# Recognition of an ester cyclase by a helical minibinder

The target is a bacterial ester cyclase, or possibly one domain of it. The site is a face of β-strands, with an adjoining loop and a little helix, where hydrophobic side chains lie among charged ones.

Target sequence: MGGAVSDQDPKNVVRQLIDEVMNRGNLSVLEDLYSPRLAPAAHRWVEPFLASFTDVRMRIVELVAEGETVVGRFACSGTHTGTWLGHPATGRRFTDVAEVYFFRVVDGRIVRAWGLEDTADRVRQLGLHRT

Starting minibinder, 70 residues: MTEEEKKNLEFFLKQLNNEEGFVKAIAKQGDEEDAKWLLETFKKFLPRIIKWFKRNPSLLKNEIEWLKAN

Computed backbone of the complex, before any changes:
């Protein structure tokens, strides 16, 4: 089915976001996965992240849905190859930094999203703010 | 759980019960409907989210710091 990218199942929309966008860098897929209203914000979030980190590996640890809402726990890894939070690239790799994201999915598209990342862990793993 | 982690969880739970304050803090970044949806989502999945915060206390600490700043 040509619409299988969205697949009607809210969890599959999130899986495609992880697999195609975060892990493969296929930014054009954002236009398929997000509502037209929210897609520009998704680009503003994703593009700087992928500019700061390469070889990004985001793993789904738990993914649950109830109604239109999907909540997920993720483990993210990446290599620090661009400026992040004002810090020049270190070349170090962070692994399995915890992330939690909430999505509301309507008609196969994300219309609301909110996320929380363990930034302190990423900073620690990359050796930033060592005083 | 450390004493700090217990205090952070207590603070988070109090924020969820203070619906008006919680919505105001979130609405600074979006609109009121986004904030209400987020509050409902935290409440709907609360046992699982608490489990996740216990597994990764730094996530809770980041959330608490954000809430206090807003």
């Amino acid at each position: 089915m040509g619409g299988a990218v969205s697949d009607q199942d809210p969890k599959n929309v999130v899986r495609q976001l992880i697999d195609e966008v975060m892990n493969r860098g296929n930014l054009s897929v954002l236009e398929d996965l997000y509502s037209p209203r929210l897609a520009p914000a998704a680009h503003r979030w994703v593009e700087p992240f992928l500019a700061s980190f390469t070889d990004v590996r985001m793993r789904i640890v738990e993914l649950v849905a109830e109604g239109e809402t999907v909540v997920g726990r993720f483990a993210c890894s990446g290599t620090h190859t661009g400026t992040w939070l004002g810090h020049p690239a270190t070349g170090r790799r962070f692994t399995d930094v915890a992330e939690v994201y909430f999505f509301r999915v309507v008609d196969g598209r994300i219309v609301r999203a909110w996320g929380l990342e363990d930034t302190a862990d990423r900073v620690r793993q990359l050796g930033l703010h060592r005083t | 759980m450390t004493e700090e982690e217990k205090k952070n969880l207590e603070f988070f739970l109090k924020q969820l019960n203070n619906e008006e304050g919680f919505v105001k803090a979130i609405a600074k970044q979006g609109d009121e409907e986004d904030a209400k949806w987020l509050l409902e989502t935290f409440k709907k999945f609360l046992p699982r989210i608490i489990k996740w915060f216990k597994r990764n206390p730094s996530l809770l600490k980041n959330e608490i710091e954000w809430l206090k700043a807003n």

All structures and effects on binding described here are computed rather than measured.

The binder's third helix crosses the target's V71, F102 and W114, flanked by target residues E62, E66, R73 and R112. Its fourth helix meets the target around L116 to D118. Each design is built on and compared with the reference, the best design so far, which is initially the starting sequence.

## The third and fourth helices

The variant with K to Y at position 44 and L to K at position 59 has sharply decreased predicted affinity. In the reference, K44 rests against the target's E66, and L59 nestles among its A98, L116, E117 and D118. The variant cannot be placed reliably. Burying a charge at 59 is a plausible cause, though neither substitution is tested alone.

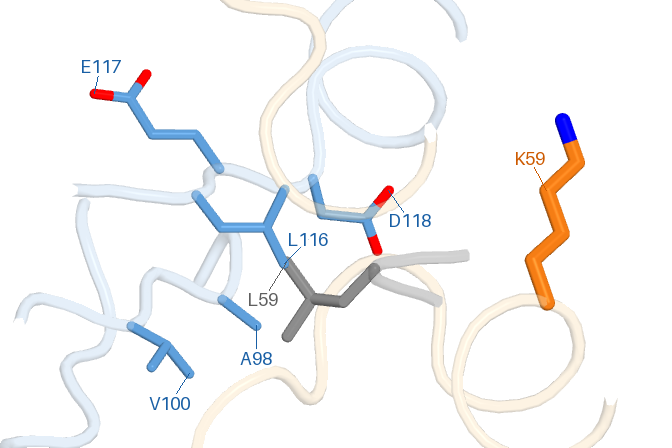
L to K at position 59, overlaid on the reference pose, with the old side chain gray, the new orange, and target A98, V100 and L116 to D118 blue. Each close-up shows one of several predicted models, with close polar atoms joined by dashes; the text follows the consensus of the predictions, so the two can differ.

L to I at position 38 appears beneficial to predicted binding, and this design becomes the reference. Both side chains reach from the third helix to the target's F102 and W114, so isoleucine's branching may simply fit these rings better. Elsewhere, binder N62 gains a hydrogen bond to target D118, while binder E63 loses contact with target W114.

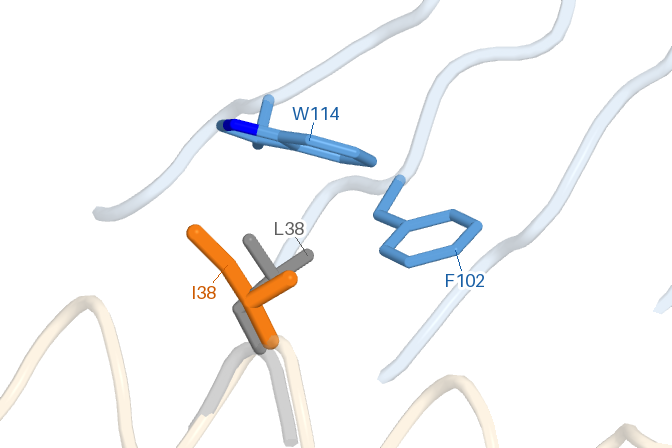
L to I at position 38, beside target F102 and W114.

Consider E to D at position 5 with N to A at position 56. Relative to the reference, predicted affinity is greatly lowered. Position 5, in the first helix, has no lasting target contact in either form. Loop residue N56 hydrogen-bonds to the target's R73 and touches its A98, whereas alanine does neither, making this the likelier cause. The bond from binder N62 to target D118 also disappears.

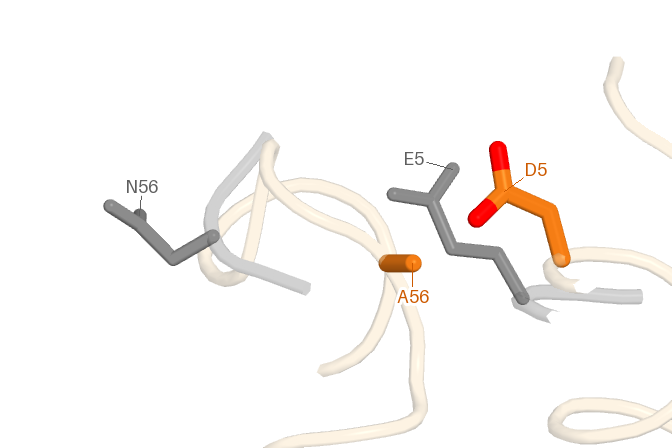
N to A at position 56 and E to D at position 5, with the old binder overlaid on the new pose.

## The edge near target E66

With K to R at position 44, the binder is predicted to rank alongside the reference, which stays unchanged. Arginine, also long and positive, lies against the target's E66 as lysine does.

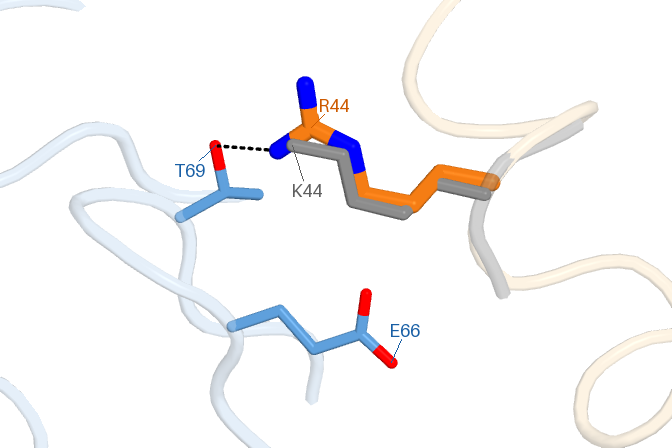
K to R at position 44, near target E66 and T69.

When E to D at position 33 and K to R at position 44 are modeled together, the complex is about as stable as before. Residue 33 hydrogen-bonds to the target's R112 through its backbone, which either acid can supply. Binder R44 now forms a salt bridge with target E66, without evident benefit, and neither substitution is kept.

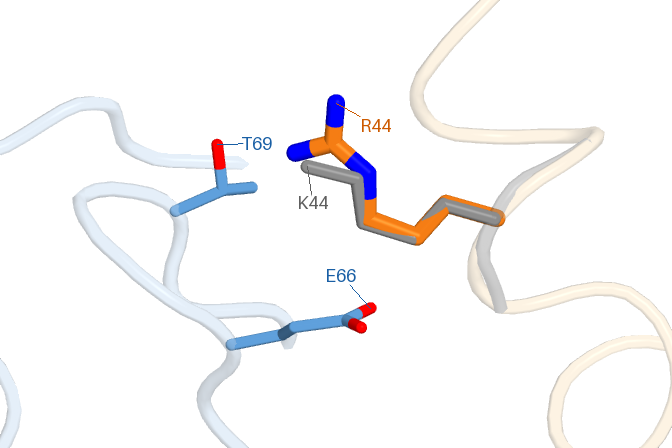
K to R at position 44 in the paired design, with target E66 and T69.

## The strand face and its aromatic partners

For the variant with K to H at position 44 and I to F at position 49, predicted affinity falls steeply. H44 hydrogen-bonds to the target's E66, which lysine rests against. I49 touches target F102, but the larger phenylalanine meets target V71 and R73 instead. Its bulk may disturb neighboring packing: binder I38 loses target F102, and binder F45 exchanges target V64 and A65 for F102. The histidine could also contribute.

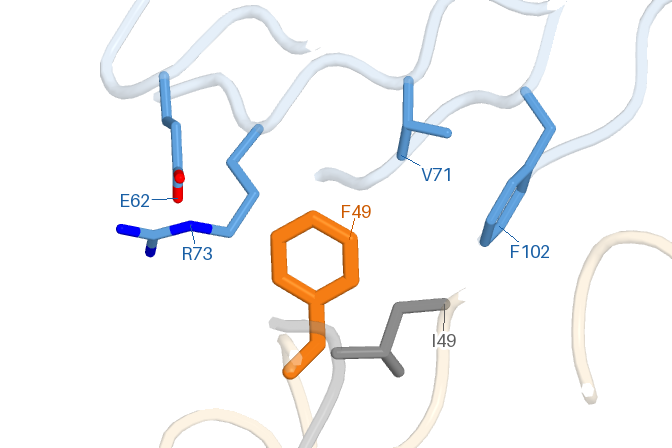
I to F at position 49, among target E62, V71, R73 and F102.

W to Q at position 37 with N to F at position 62 appears highly detrimental to predicted binding. In the reference, W37 spreads over the target's F102 to R104, R112 and A113, while N62 hydrogen-bonds to its D118. No dependable arrangement emerges for the variant. Glutamine lacks the broad ring and phenylalanine the polar amide, so either loss could be responsible.

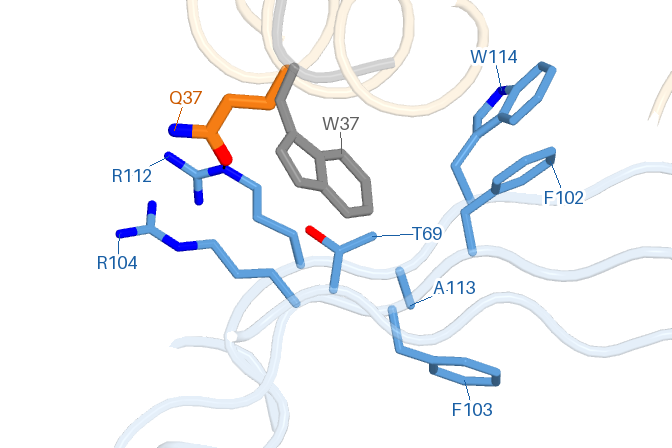
W to Q at position 37, with target F102 to R104 and R112 to W114.

## Around target E62 and R73

Consider R to L at position 48. Predicted affinity is neither raised nor lowered appreciably, and arginine stays. Here R48 only grazes the target's E62 and V64. Leucine settles against V64 while binder K51 forms a salt bridge with E62, suggesting that this edge accepts different arrangements.

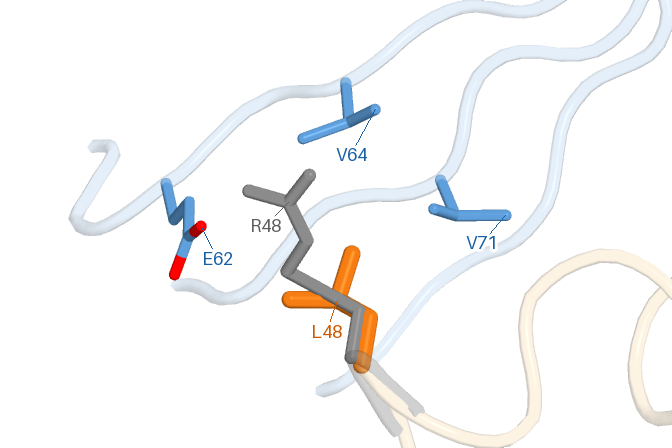
R to L at position 48, near target E62, V64 and V71.

With W to M at position 52 and S to H at position 58, the binder is expected to rank far below the reference. Methionine retains tryptophan's contacts with the target's V71, R73 and V100, but loses G72 and the hydrogen bond to E62. In the fourth helix, histidine touches target D118 without serine's hydrogen bond. Both changes give up a directional interaction, and either may explain the decline.

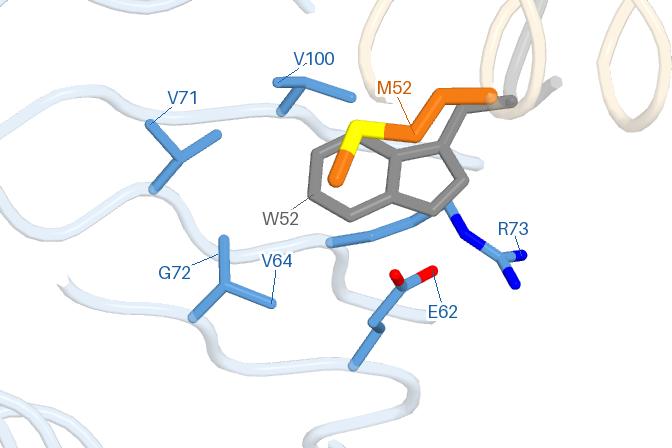
W to M at position 52, with target E62, V71, G72, R73 and V100.

When R to E at position 55 and N to S at position 56 are modeled, the complex is stabilized, and both substitutions enter the reference. R55 holds a positive charge near the target's R73, whereas glutamate makes no persistent contact and presumably relieves that repulsion. Serine gives up asparagine's contact with target A98 but preserves the hydrogen bond to R73 that alanine could not. Binder K51 also gains a salt bridge with target E62. Neither substitution can be credited alone.

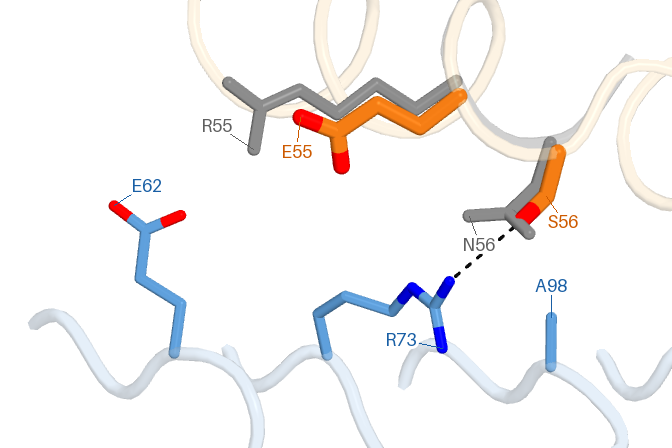
R to E at position 55 and N to S at position 56, near target E62, R73 and A98.

The variant with K to replace R, that is, R to K at position 48, maintains its predicted affinity and is not adopted. In this reference R48 forms a salt bridge with the target's E62. Lysine preserves that pairing and also touches target V64.

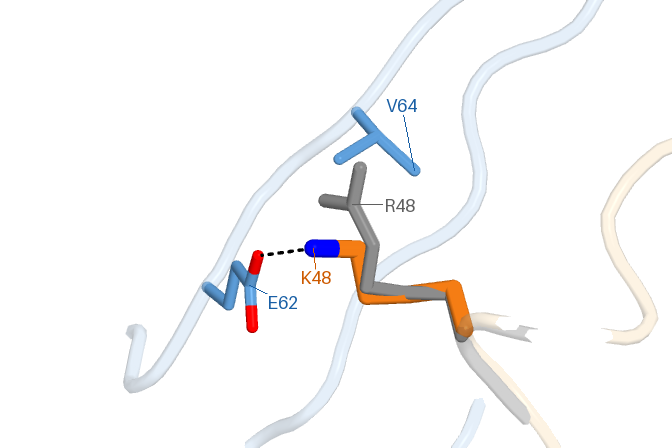
R to K at position 48, beside target E62 and V64.

## From target W114 to A120, and the acidic rim

K to E at position 44 with N to Q at position 62 appears inconsequential for predicted binding, so the reference stands. Glutamate still lies against the target's E66, now with like charges close together. Where N62 only brushes the target, the longer glutamine hydrogen-bonds to the backbone of its E117, T119 and A120. The effects may cancel, or both may be small.

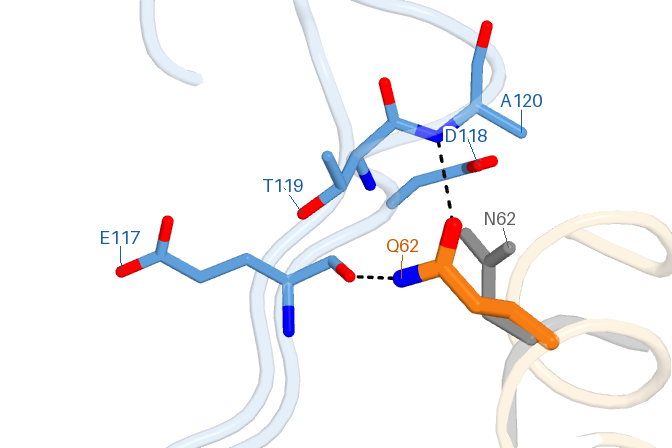
N to Q at position 62, along target E117 to A120.

Consider G to V at position 30 with E to F at position 63. Relative to the reference, predicted affinity is raised, and both are carried forward. E63, in the fourth helix, scarcely reaches the target's W114 and L116, whereas phenylalanine packs against both, a plausible match for this nonpolar patch. In the loop, valine adds a glancing contact with W114 that glycine lacks. Binder Q29 gains a hydrogen bond to target W114, and binder E55 a salt bridge with target R73, although binder K51 also approaches that positive charge. The share due to each substitution is unresolved.

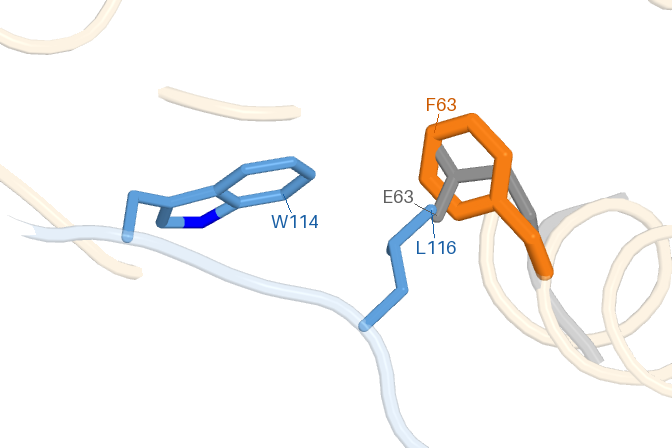
E to F at position 63, beside target W114 and L116.

With R to K at position 48 on this new background, the binder is predicted to rank level with the reference, and arginine remains. Lysine again keeps the salt bridge to the target's E62 and adds contact with its V64. Binder K51 loses its own bridge to E62 at no apparent cost.

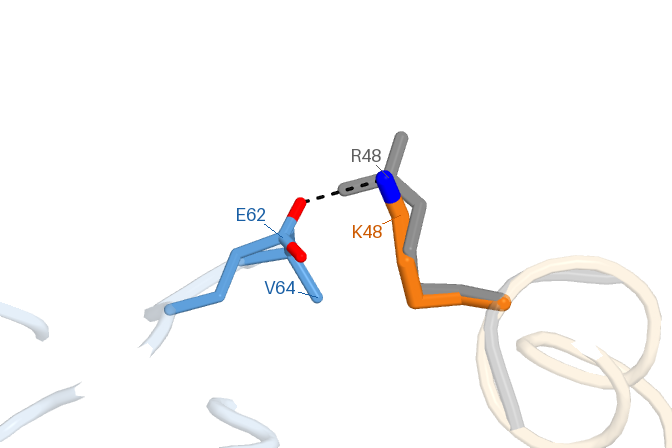
R to K at position 48, with target E62 and V64.

When I to M at position 26 and N to Q at position 62 are modeled, the stability of the complex is essentially unaffected, and neither is retained. Both side chains at 26, in the second helix, rest on the target's W114. Glutamine trades asparagine's hydrogen bond to the target's E117 backbone for bonds to D118 and the T119 backbone. Binder L59 meanwhile loses contact with target A98 and its backbone bond to D118, perhaps offsetting any gain.

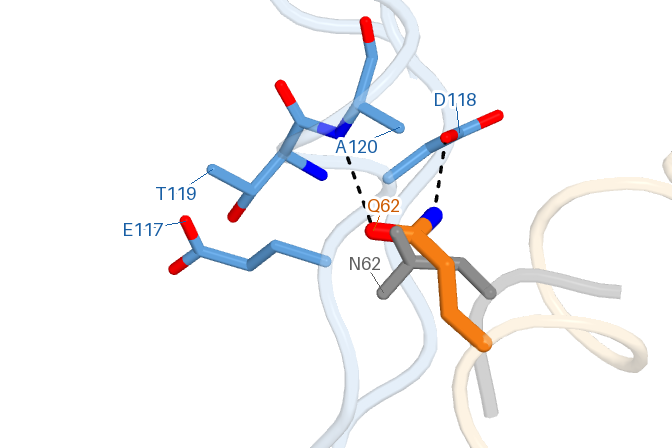
N to Q at position 62, with target E117, D118, T119 and A120.

## The flanks of the third helix

The variant with T to Q at position 41 and K to N at position 44 keeps about the same predicted affinity, leaving the reference in place. Glutamine preserves threonine's contact with the target's F102 and adds a hydrogen bond to its T69, while the shorter asparagine hardly reaches target E66. Packing lost by binder W37 and I38 may balance the new bond.

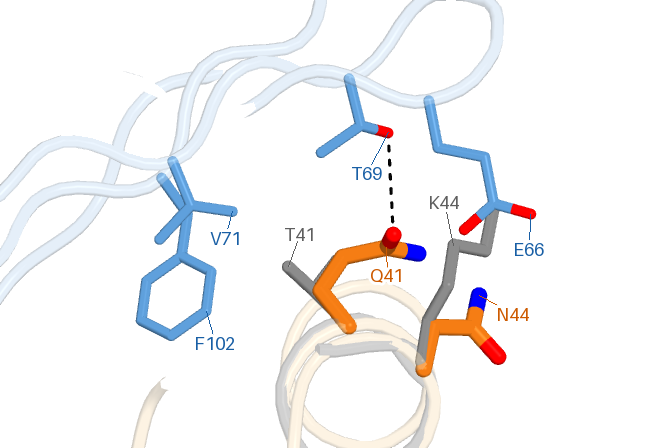
T to Q at position 41 and K to N at position 44, near target E66, T69, V71 and F102.

D to E at position 34 with R to W at position 48 appears neutral for predicted binding, and neither is adopted. The salt bridges from D34 to target R112 and from R48 to target E62 both disappear. Glutamate only skims the target's R112 and A113, while tryptophan leans on its V64. These bridges may contribute little, or the new packing may compensate.

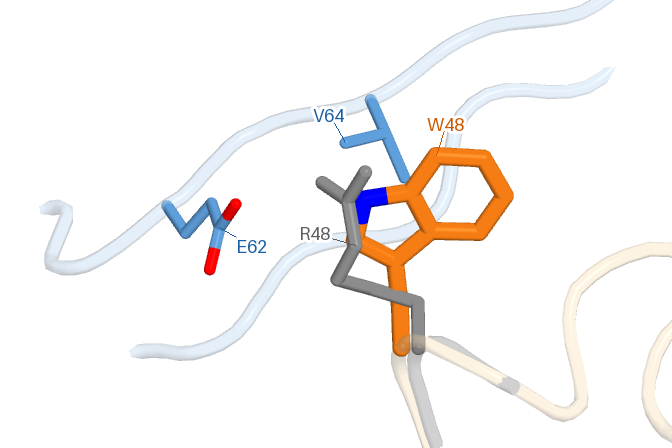
R to W at position 48, beside target E62 and V64.

## The interface as a whole

The best design carries G to V at position 30, L to I at position 38, R to E at position 55, N to S at position 56 and E to F at position 63. It is predicted to bind far better than the start, with a confidently modeled interface.

Its sequence: MTEEEKKNLEFFLKQLNNEEGFVKAIAKQVDEEDAKWILETFKKFLPRIIKWFKESPSLLKNFIEWLKAN

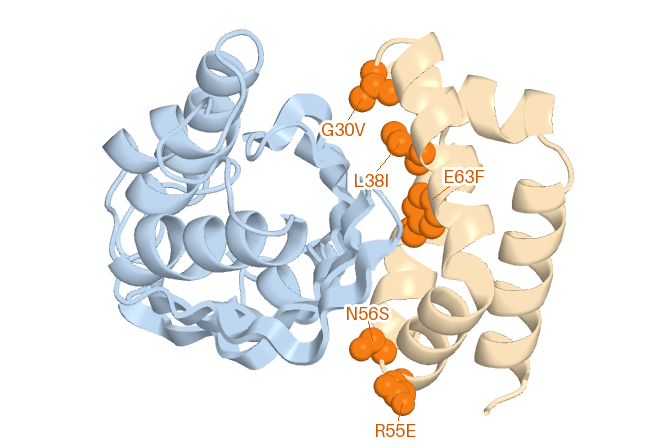
The whole final complex, with the target pale blue, the binder pale orange and side chains that differ from the start as orange spheres.

The predictions favor a closely fitted hydrophobic surface across the target's strands. Binder W37, F42, F45 and W52 supply broad rings, and I38, I49 and L59 supply aliphatic packing. Binder F63, introduced together with V30, extends this surface over target W114 and L116. Near target R73, the favored pairing is an acid at binder position 55 and a small hydrogen-bonding side chain at 56.

The rim appears more permissive: binder position 48 accepts K, L or W, and 44 accepts R, E or N, in the combinations tried. Added polar contacts from 41, 44 or 62 bring no clear predicted gain. The changes to avoid, each inferred from a paired substitution, are replacing tryptophan with a smaller side chain at 37 or 52, enlarging 49, placing a charge at 59, and removing the hydrogen bonds made by 56 or 58.